Researcher: The site on RlpA, a bacterial endolytic peptidoglycan transglycosylase, mixes greasy and charged side chains on strands bordered by loops. A nanobody has to cover the nonpolar surface without leaving polar groups cut off from water and without partners.

The target sequence is: MSFLVACAAPNNQTDSAVEVTRTIYGAASWYGPKFQGQRTASGERFDKEKLTAAHPTLPFDTLVRVTNESNGKSVIVRINDRGPFAGKRIIDLSQRAAHIIGIMQSGVGPVKLDVLRETAI

The starting nanobody is: EVQLQESGGGLVQAGGSLRLSCAASGSIFNILLMGWYRQAPGKQREVVAVILIDGYTKYVDSVKGRFTISRDNAKNTVYLQMNSLKPEDTAVYYCNVERGGGGYRREWGKGTLVTVSS

Computed backbone of the complex, before any changes:
């Protein structure tokens, strides 16, 4: 009875125009300085000061709220690149995004990803 | 807690323009996203435009090229410039902010009515 499980999406038919369609847990890291100015998989040049990220499969321009599980800080990024493809990392953040959620010094941190979808419903 | 004050709605002829404003005050330092949403009579509320803190904007297809969202960070104010208005743009327009910090916090304004006559 797979339809019963949809109760995990509490705002998908309510007043919200932006809904969380998927929640993923894993590790995040961030781009090193050598990537500045290089083209991402979307064709956009990487800019460490933009709120962007790499994800292996999410469509480009998808908005994702990234929450650092260790300190509760959050940022919203858009997907403009591909990867990471190995290990336990699920997202690589721009330097600005990593700074906002406080993983610059550690290089890596536990995160929750809430995939956001803008919808009329 | 964030307080939102919308203004700029009204009655306008098709083809006309309006500029909506939404000033945010209160606990504003952890805003992740600001946006405009609208609800037409008998329809569900829909996103119109959103803007991230780095200036990235996203629009629903039906308003691309006609509407522009912008923000003034010094005033904590988001704007919606609406050009080439059509009767189907008639709706109550809501300002919304999303804050971080340990939960999913979405703050809504009271709304401002935009009526576009043919």
């Amino acid at each position: 009875m797979s339809f019963l499980v949809a109760c995990a999406a509490p705002n998908n038919q309510t007043d919200s125009a932006v809904e969380v369609t998927r929640t993923i847990y894993g590790a995040a890291s961030w781009y090193g300085p050598k990537f500045q100015g290089q083209r991402t998989a979307s064709g956009e040049r990487f800019d460490k000061e933009k709120l962007t990220a790499a994800h292996p499969t999410l469509p480009f321009d998808t908005l994702v709220r990234v929450t650092n599980e260790s300190n509760g800080k959050s940022v919203i990024v858009r997907i403009n690149d591909r990867g990471p493809f190995a290990g336990k990392r699920i997202i690589d953040l721009s330097q600005r995004a990593a700074h906002i959620i406080g993983i610059m010094q550690s290089g890596v941190g536990p995160v929750k990803l809430d995939v956001l979808r803008e919808t009329a419903i | 807690e964030v307080q939102l004050q919308e203004s700029g709605g009204g009655l306008v002829q098709a083809g006309g323009s309006l500029r909506l404003s939404c000033a945010a005050s209160g606990s504003i330092f952890n805003i992740l996203l600001m946006g405009w949403y609208r609800q037409a009579p008998g329809k569900q509320r829909e996103v119109v435009a959103v803007i991230l803190i780095d200036g990235y904007t996203k629009y629903v297809d039906s308003v691309k090229g006609r509407f522009t969202i912008s923000r003034d960070n010094a005033k904590n104010t988001v704007y919606l410039q609406m050009n080439s208005l059509k009767p189907e743009d008639t709706a109550v327009y809501y300002c919304n902010v999303e804050r971080g910090g340990g939960g999913y916090r979405r703050e809504w304004g009271k709304g401002t009515l935009v009526t576009v006559s043919s």

Modeller: Every structure and binding change here is a computed prediction, not an experimental observation. Each mutant is made from, and compared with, the best design so far, which we call the incumbent.

Researcher: What happens with Tyr56 to Phe, in the binder's CDR2?

Modeller: Predicted affinity is essentially unchanged, so the starting design remains the incumbent. Both rings lie against the target's Arg78, which suggests that the tyrosine hydroxyl contributes little.

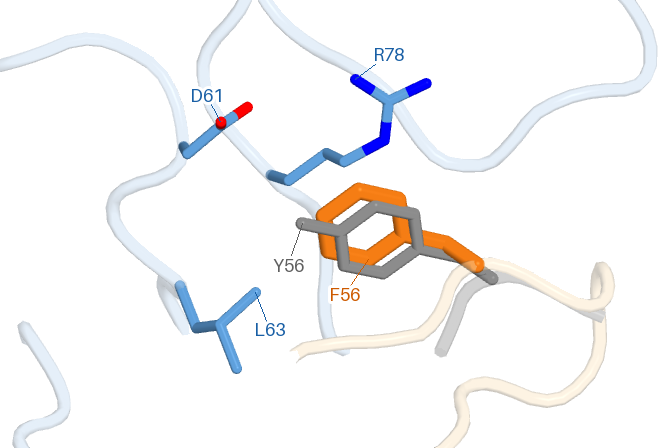
Tyr56 to Phe, with the old side chain gray, the new one orange, and target residues Asp61, Leu63 and Arg78 blue. The close-ups each come from a single predicted structure, whose polar contacts are dashed; only those that persist from model to model count as bonds in the text.

Researcher: And Leu52 to His, also in CDR2?

Modeller: That mutant is a far poorer predicted binder. Leu52 rests against Ile76 on a target strand, whereas the histidine mutant cannot be placed reliably. A flat, polar imidazole is probably a poor partner for that hydrocarbon side chain.

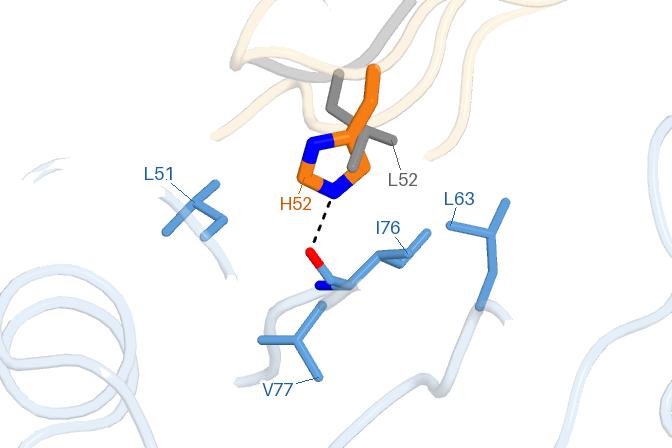
Leu52 to His, shown with target Leu51, Leu63, Ile76 and Val77.

Researcher: What about Gly100 to Phe in CDR3?

Modeller: It is predicted to weaken binding. The glycine only grazes target Ser74, and the mutant's binding geometry is uncertain. A bulky ring may be hard to accommodate in this loop, though no contact establishes that.

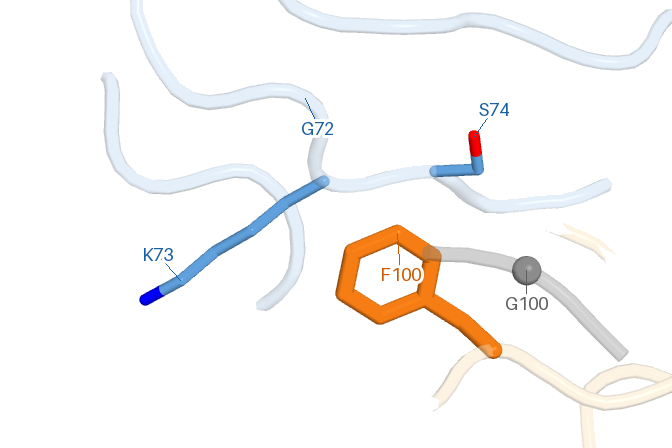
Gly100 to Phe, beside target Gly72, Lys73 and Ser74.

Researcher: How does Tyr56 to Val fare together with Arg106 to Val, in CDR3?

Modeller: The pair underperforms in silico. In the incumbent, Tyr56 meets target Arg78 and Arg106 meets target Val18, while the mutant has no dependable placement. Valine shortens the reach at both positions, and either substitution could be responsible.

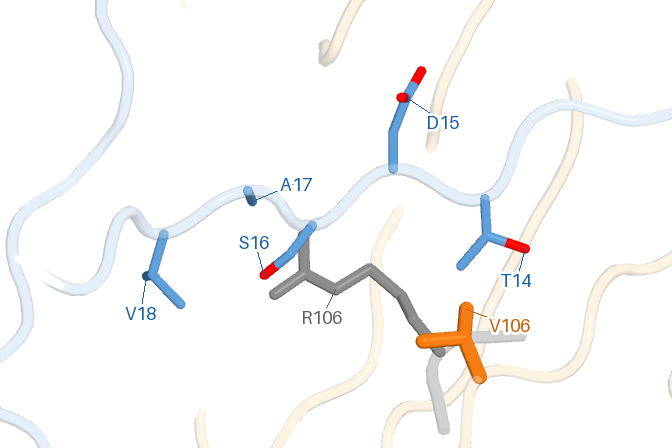
Arg106 to Val, alongside the target stretch from Thr14 to Val18.

Researcher: What does Leu32 to Tyr do in CDR1?

Modeller: Predicted affinity falls sharply. Leu32 sits against the target strand at Ser74 and Ile76, and with tyrosine no trustworthy arrangement emerges. I infer that the space suits a compact aliphatic group better than a long, rigid phenol.

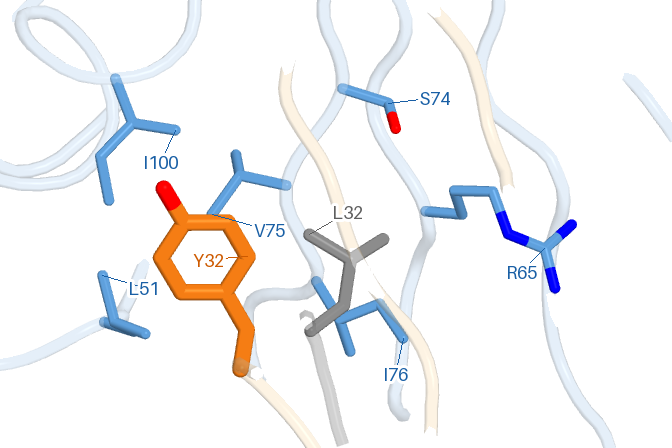
Leu32 to Tyr, with target residues including Arg65, Ser74, Val75 and Ile76.

Researcher: And Leu32 to Gly, combined with Arg106 to His?

Modeller: This is a poorer predicted binder, and its position on the target is unresolved. Glycine removes the side chain that covers target Ser74 and Ile76, while histidine replaces the arginine beside target Val18. Lost nonpolar contact is plausible, but the two effects cannot be separated.

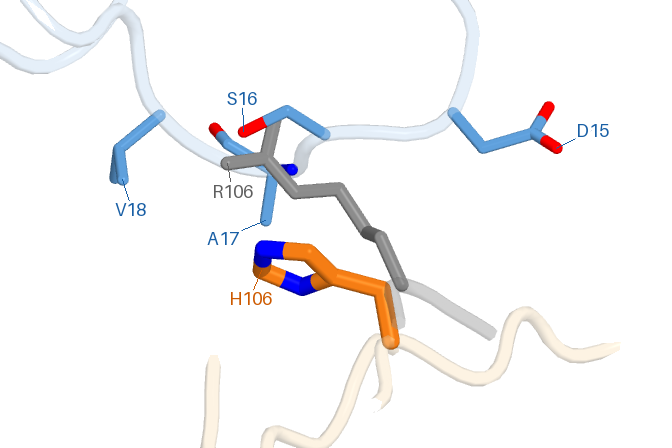
Arg106 to His, near target Asp15, Ser16, Ala17 and Val18.

Researcher: What is the result for Tyr56 to Glu?

Modeller: It is predicted to impair binding severely. Glutamate might seem a natural partner for target Arg78, yet the mutant yields no reliable complex. Since phenylalanine is tolerated here, a broad ring against the arginine probably matters more than an opposite charge.

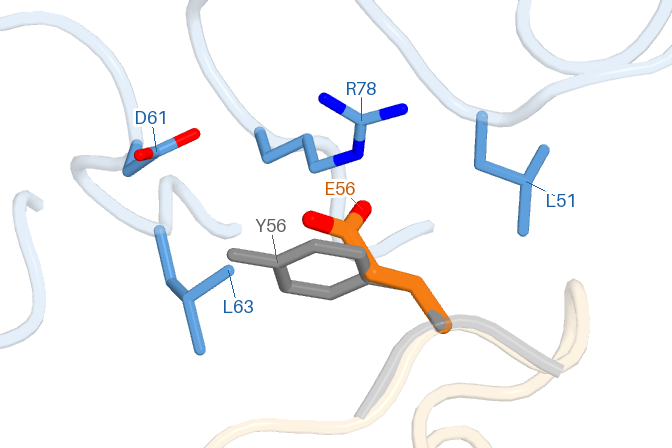
Tyr56 to Glu, overlaid on the earlier design's pose, with target Leu51, Asp61, Leu63 and Arg78.

Researcher: How about Leu52 to Ile?

Modeller: Predicted affinity rises greatly, and this mutant becomes the incumbent. Both isomers contact target Ile76, so the contacts alone do not explain the gain. Isoleucine branches closer to the backbone and may fit more snugly, while keeping the nonpolar character that histidine lacks.

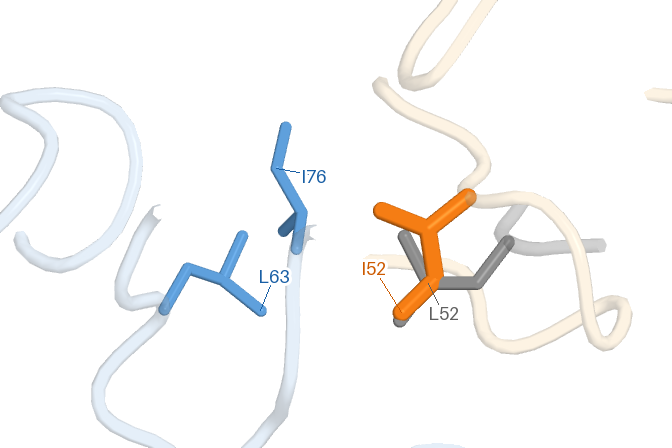
Leu52 to Ile, next to target Leu63 and Ile76.

Researcher: With Ile52 in place, what does Gly101 to Tyr do in CDR3?

Modeller: It underperforms the incumbent in silico. Glycine brushes target Gly72 and Ser74, whereas tyrosine skims only Gly72, and the binder shifts on the target. The ring appears to disturb the fit without finding a useful surface.

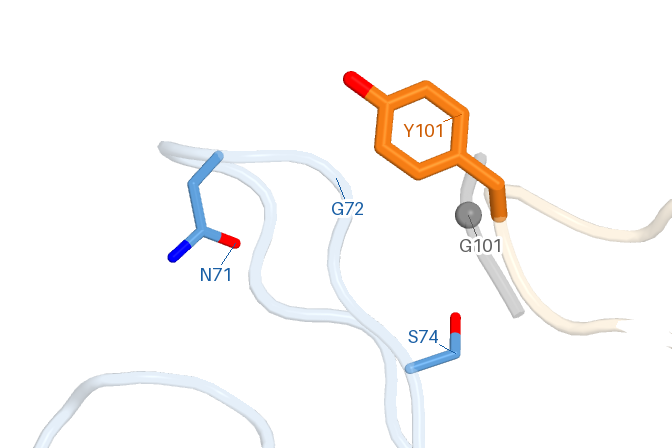
Gly101 to Tyr, shown with target Asn71, Gly72 and Ser74.

Researcher: And Arg106 to Asn?

Modeller: It is predicted to strengthen binding, so Asn106 is carried forward with Ile52. In the Ile52 design, Arg106 forms a salt bridge with target Glu118. Asparagine instead hydrogen-bonds to the backbone of target Asp15 and lies against Ala17. A short amide holding that loop's backbone seems to be worth more than a long, flexible side chain in a charge pair.

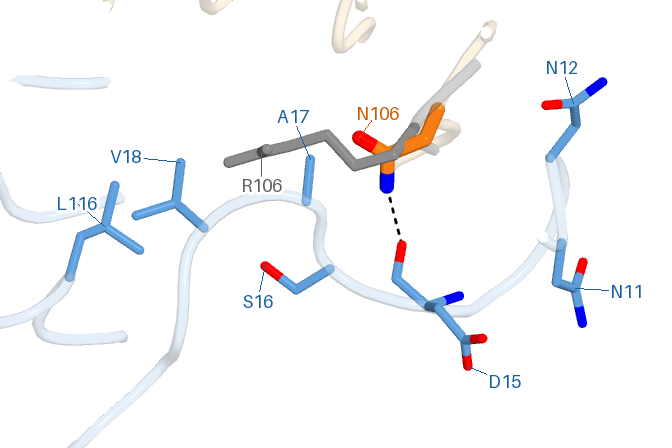
Arg106 to Asn, with target residues including Asp15, Ser16, Ala17 and Val18.

Researcher: What follows from Glu98 to Tyr with Gly103 to Thr, both in CDR3?

Modeller: Predicted affinity falls steeply. Glu98's salt bridge with target Arg65 gives way to a tyrosine hydrogen bond and a contact with target Val18. Thr103 loses the glycine's faint contact with target Gly72 and Ser74. The binder moves, gaining interactions that include a salt bridge from its Lys58 to target Glu118, but losing the bond from Asn106 to target Asp15. Losing the Arg65 charge pair is a likely cost, although neither substitution is isolated.

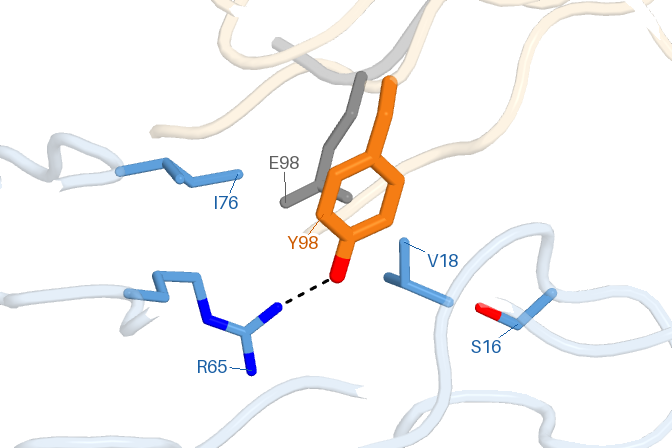
Glu98 to Tyr, among target Ser16, Val18, Arg65 and Ile76.

Researcher: What about Gly103 to Pro by itself?

Modeller: That is predicted to impair binding. Proline grazes target Gln13 instead of Gly72 and Ser74. Binder Leu32 gains contact with target Val75, but binder Tyr37 and Val50 lose target Val18 and Ile121, respectively. The loop may need a backbone shape that glycine allows more easily.

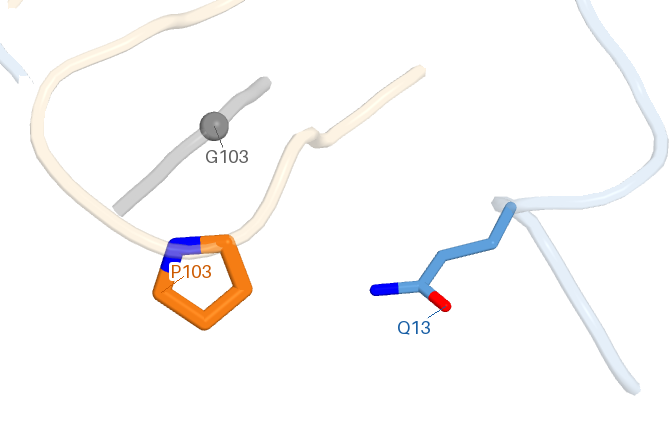
Gly103 to Pro, with target Gln13.

Researcher: How does Gly100 to Asp compare?

Modeller: It performs about equally in silico and is not adopted. Glycine has no persistent contact in this incumbent, while aspartate touches target Lys73 and Ser74 and hydrogen-bonds to the Ser74 backbone. The cost of stripping water from a carboxylate may cancel those gains.

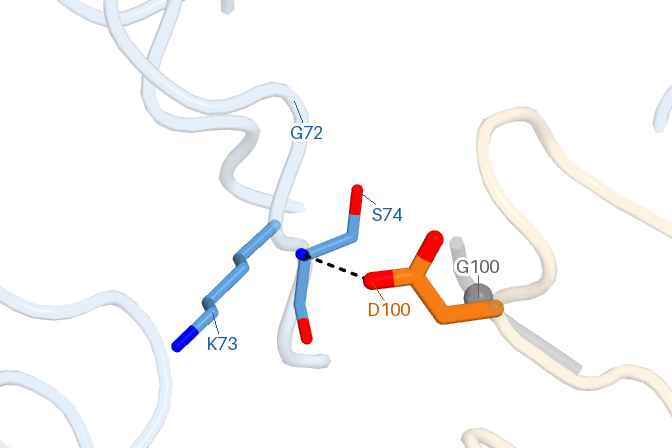
Gly100 to Asp, beside target Gly72, Lys73 and Ser74.

Researcher: And Glu98 to Lys with Gly103 to Ala?

Modeller: The result is a much poorer predicted binder. The salt bridge to target Arg65 disappears, and neither new residue holds a steady contact. The binder shifts, also giving up contacts with target Ala17, Val18 and Leu63. Repulsion between lysine and arginine is a reasonable explanation, but losing Gly103 may contribute too.

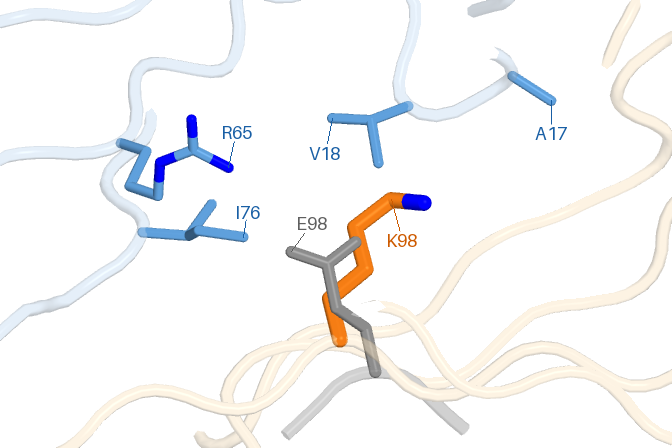
Glu98 to Lys, shown with target Ala17, Val18, Arg65 and Ile76.

Researcher: What about Asp54 to Phe in CDR2, with Glu107 to Tyr in CDR3?

Modeller: Together they are predicted to weaken binding greatly, and the mutant cannot be positioned with confidence. Asp54 lies against target Lys50 and Leu51 and hydrogen-bonds to the Leu51 backbone, which a phenylalanine side chain cannot do. Glu107 has no lasting target contact, so suspicion falls on position 54, without proof.

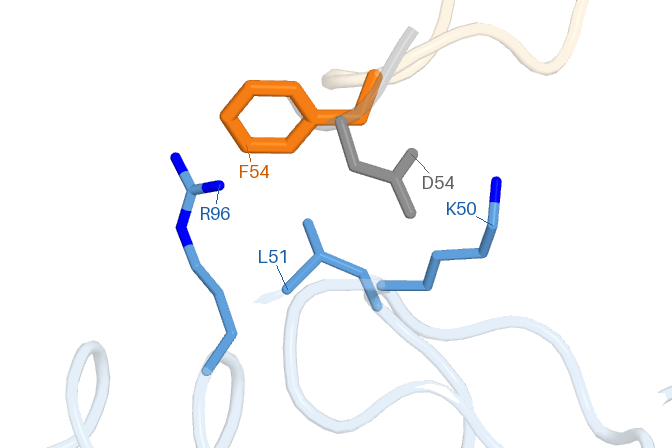
Asp54 to Phe, near target Lys50, Leu51 and Arg96.

Researcher: What does Tyr104 to Ser do in CDR3?

Modeller: Predicted affinity stays about level, and the incumbent stands. Tyrosine leans on target Ser16 and Arg65, while serine only just reaches target Asp15 and Arg65. The large ring apparently brings little net benefit.

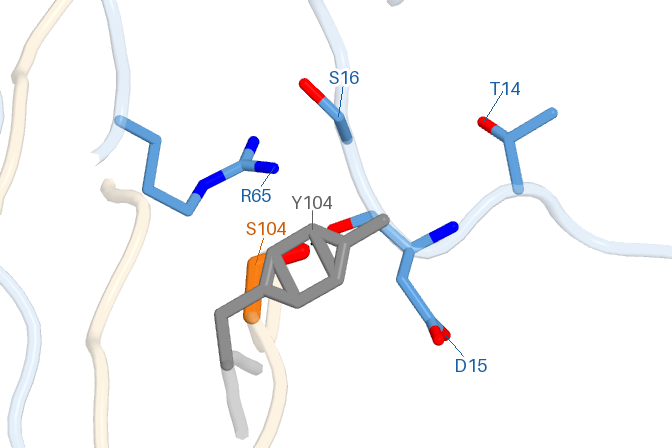
Tyr104 to Ser, with target Thr14, Asp15, Ser16 and Arg65.

Researcher: And Leu32 to Ile together with Gly101 to Leu?

Modeller: This is a comparable predicted binder, and neither substitution is kept. Ile32 retains target Ser74 and Ile76 and trades Arg65 for Val75, while Leu101 lightly brushes target Asn71 through Lys73. The binder shifts, gaining a backbone hydrogen bond between its Gly100 and target Ser74 but losing contacts with target Ile121. These changes may offset each other.

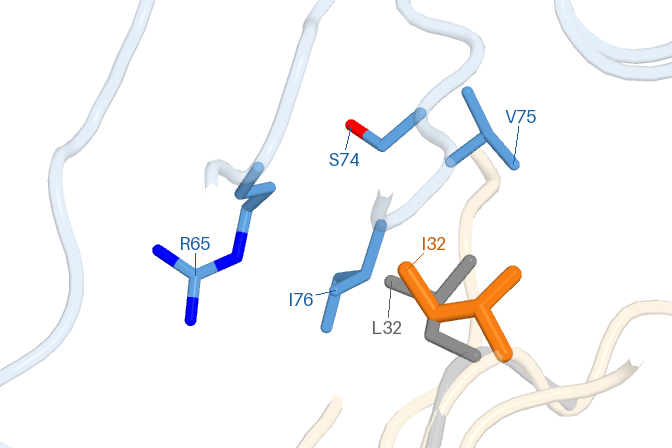
Leu32 to Ile, beside target Arg65, Ser74, Val75 and Ile76.

Researcher: What happens with Leu33 to Glu in CDR1?

Modeller: Predicted affinity falls drastically. Leu33 helps cover target Ile76, and the glutamate mutant settles into no convincing arrangement. Pressing a charge against that nonpolar side chain probably costs hydration and offers no partner in return.

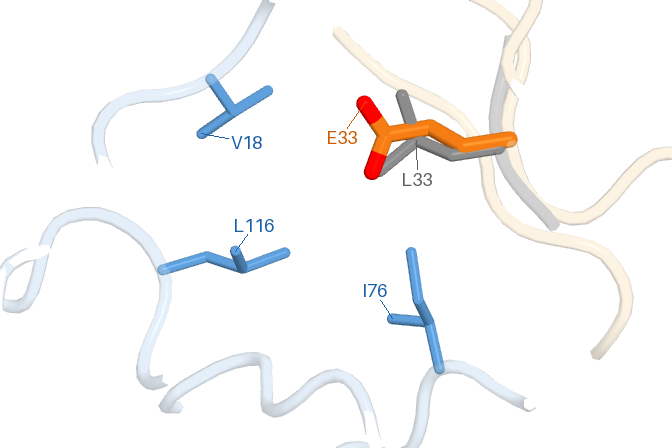
Leu33 to Glu, overlaid on the earlier design's pose, with target Val18, Ile76 and Leu116.

Researcher: How does Tyr59 to Asn in CDR2 fare with Tyr104 to Val?

Modeller: The pair outperforms the incumbent in silico, and both are kept. Tyr59 grazes target Ala120 and Ile121, whereas Asn59 has no stable contact. Val104 stays against target Arg65 but lets go of Ser16, and binder Val50 loses target Ile121. These losses do not explain the gain, and neither substitution can take sole credit.

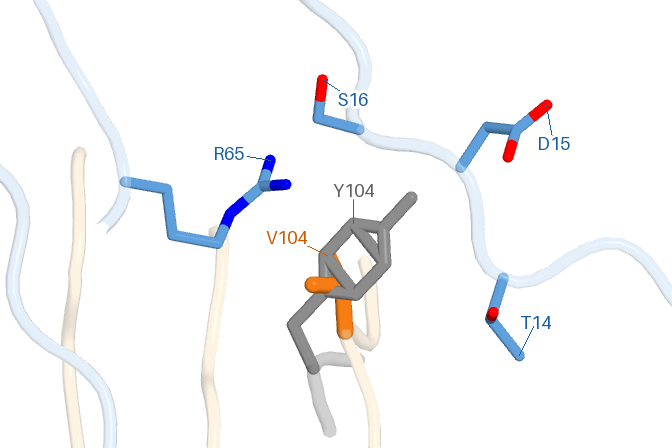
Tyr104 to Val, with target Thr14, Asp15, Ser16 and Arg65.

Researcher: Which design comes out best overall?

Modeller: That last mutant, which carries Leu52 to Ile, Tyr59 to Asn, Tyr104 to Val and Arg106 to Asn. It is a far better predicted binder than the starting nanobody, and its interface is modelled with confidence.

Its sequence is: EVQLQESGGGLVQAGGSLRLSCAASGSIFNILLMGWYRQAPGKQREVVAVIIIDGYTKNVDSVKGRFTISRDNAKNTVYLQMNSLKPEDTAVYYCNVERGGGGVRNEWGKGTLVTVSS

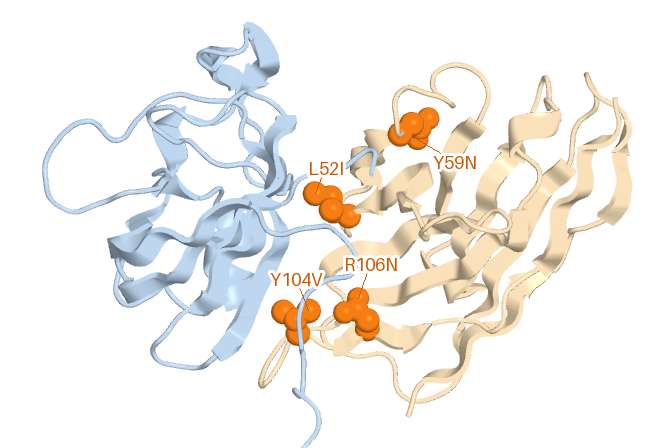
The whole final complex, with the target pale blue, the binder pale orange, and the side chains that differ from the start as orange spheres.

Researcher: So what does this target want from a binder?

Modeller: The predictions favor a cluster of branched aliphatic side chains around target Ile76, supplied by binder Leu32, Leu33 and Ile52, with isoleucine much preferred to leucine at 52. Beside that cluster they favor an aromatic ring at 56, either tyrosine or phenylalanine, against target Arg78, and a short amide at 106, which in the final design bonds to the backbone of target Asp15 and Ala17. Binder Glu98, paired with target Arg65, and binder Asp54, holding the backbone of target Leu51, also look worth keeping, though that evidence comes from double substitutions. Binder position 104 does not need a ring.

The predictions disfavor charge or rings in the aliphatic cluster, glutamate at 56, aromatic bulk at 100 or 101, and proline at 103. An added hydrogen bond or a matching charge does not by itself ensure higher predicted affinity, so each polar group is best judged by how it fits its surroundings.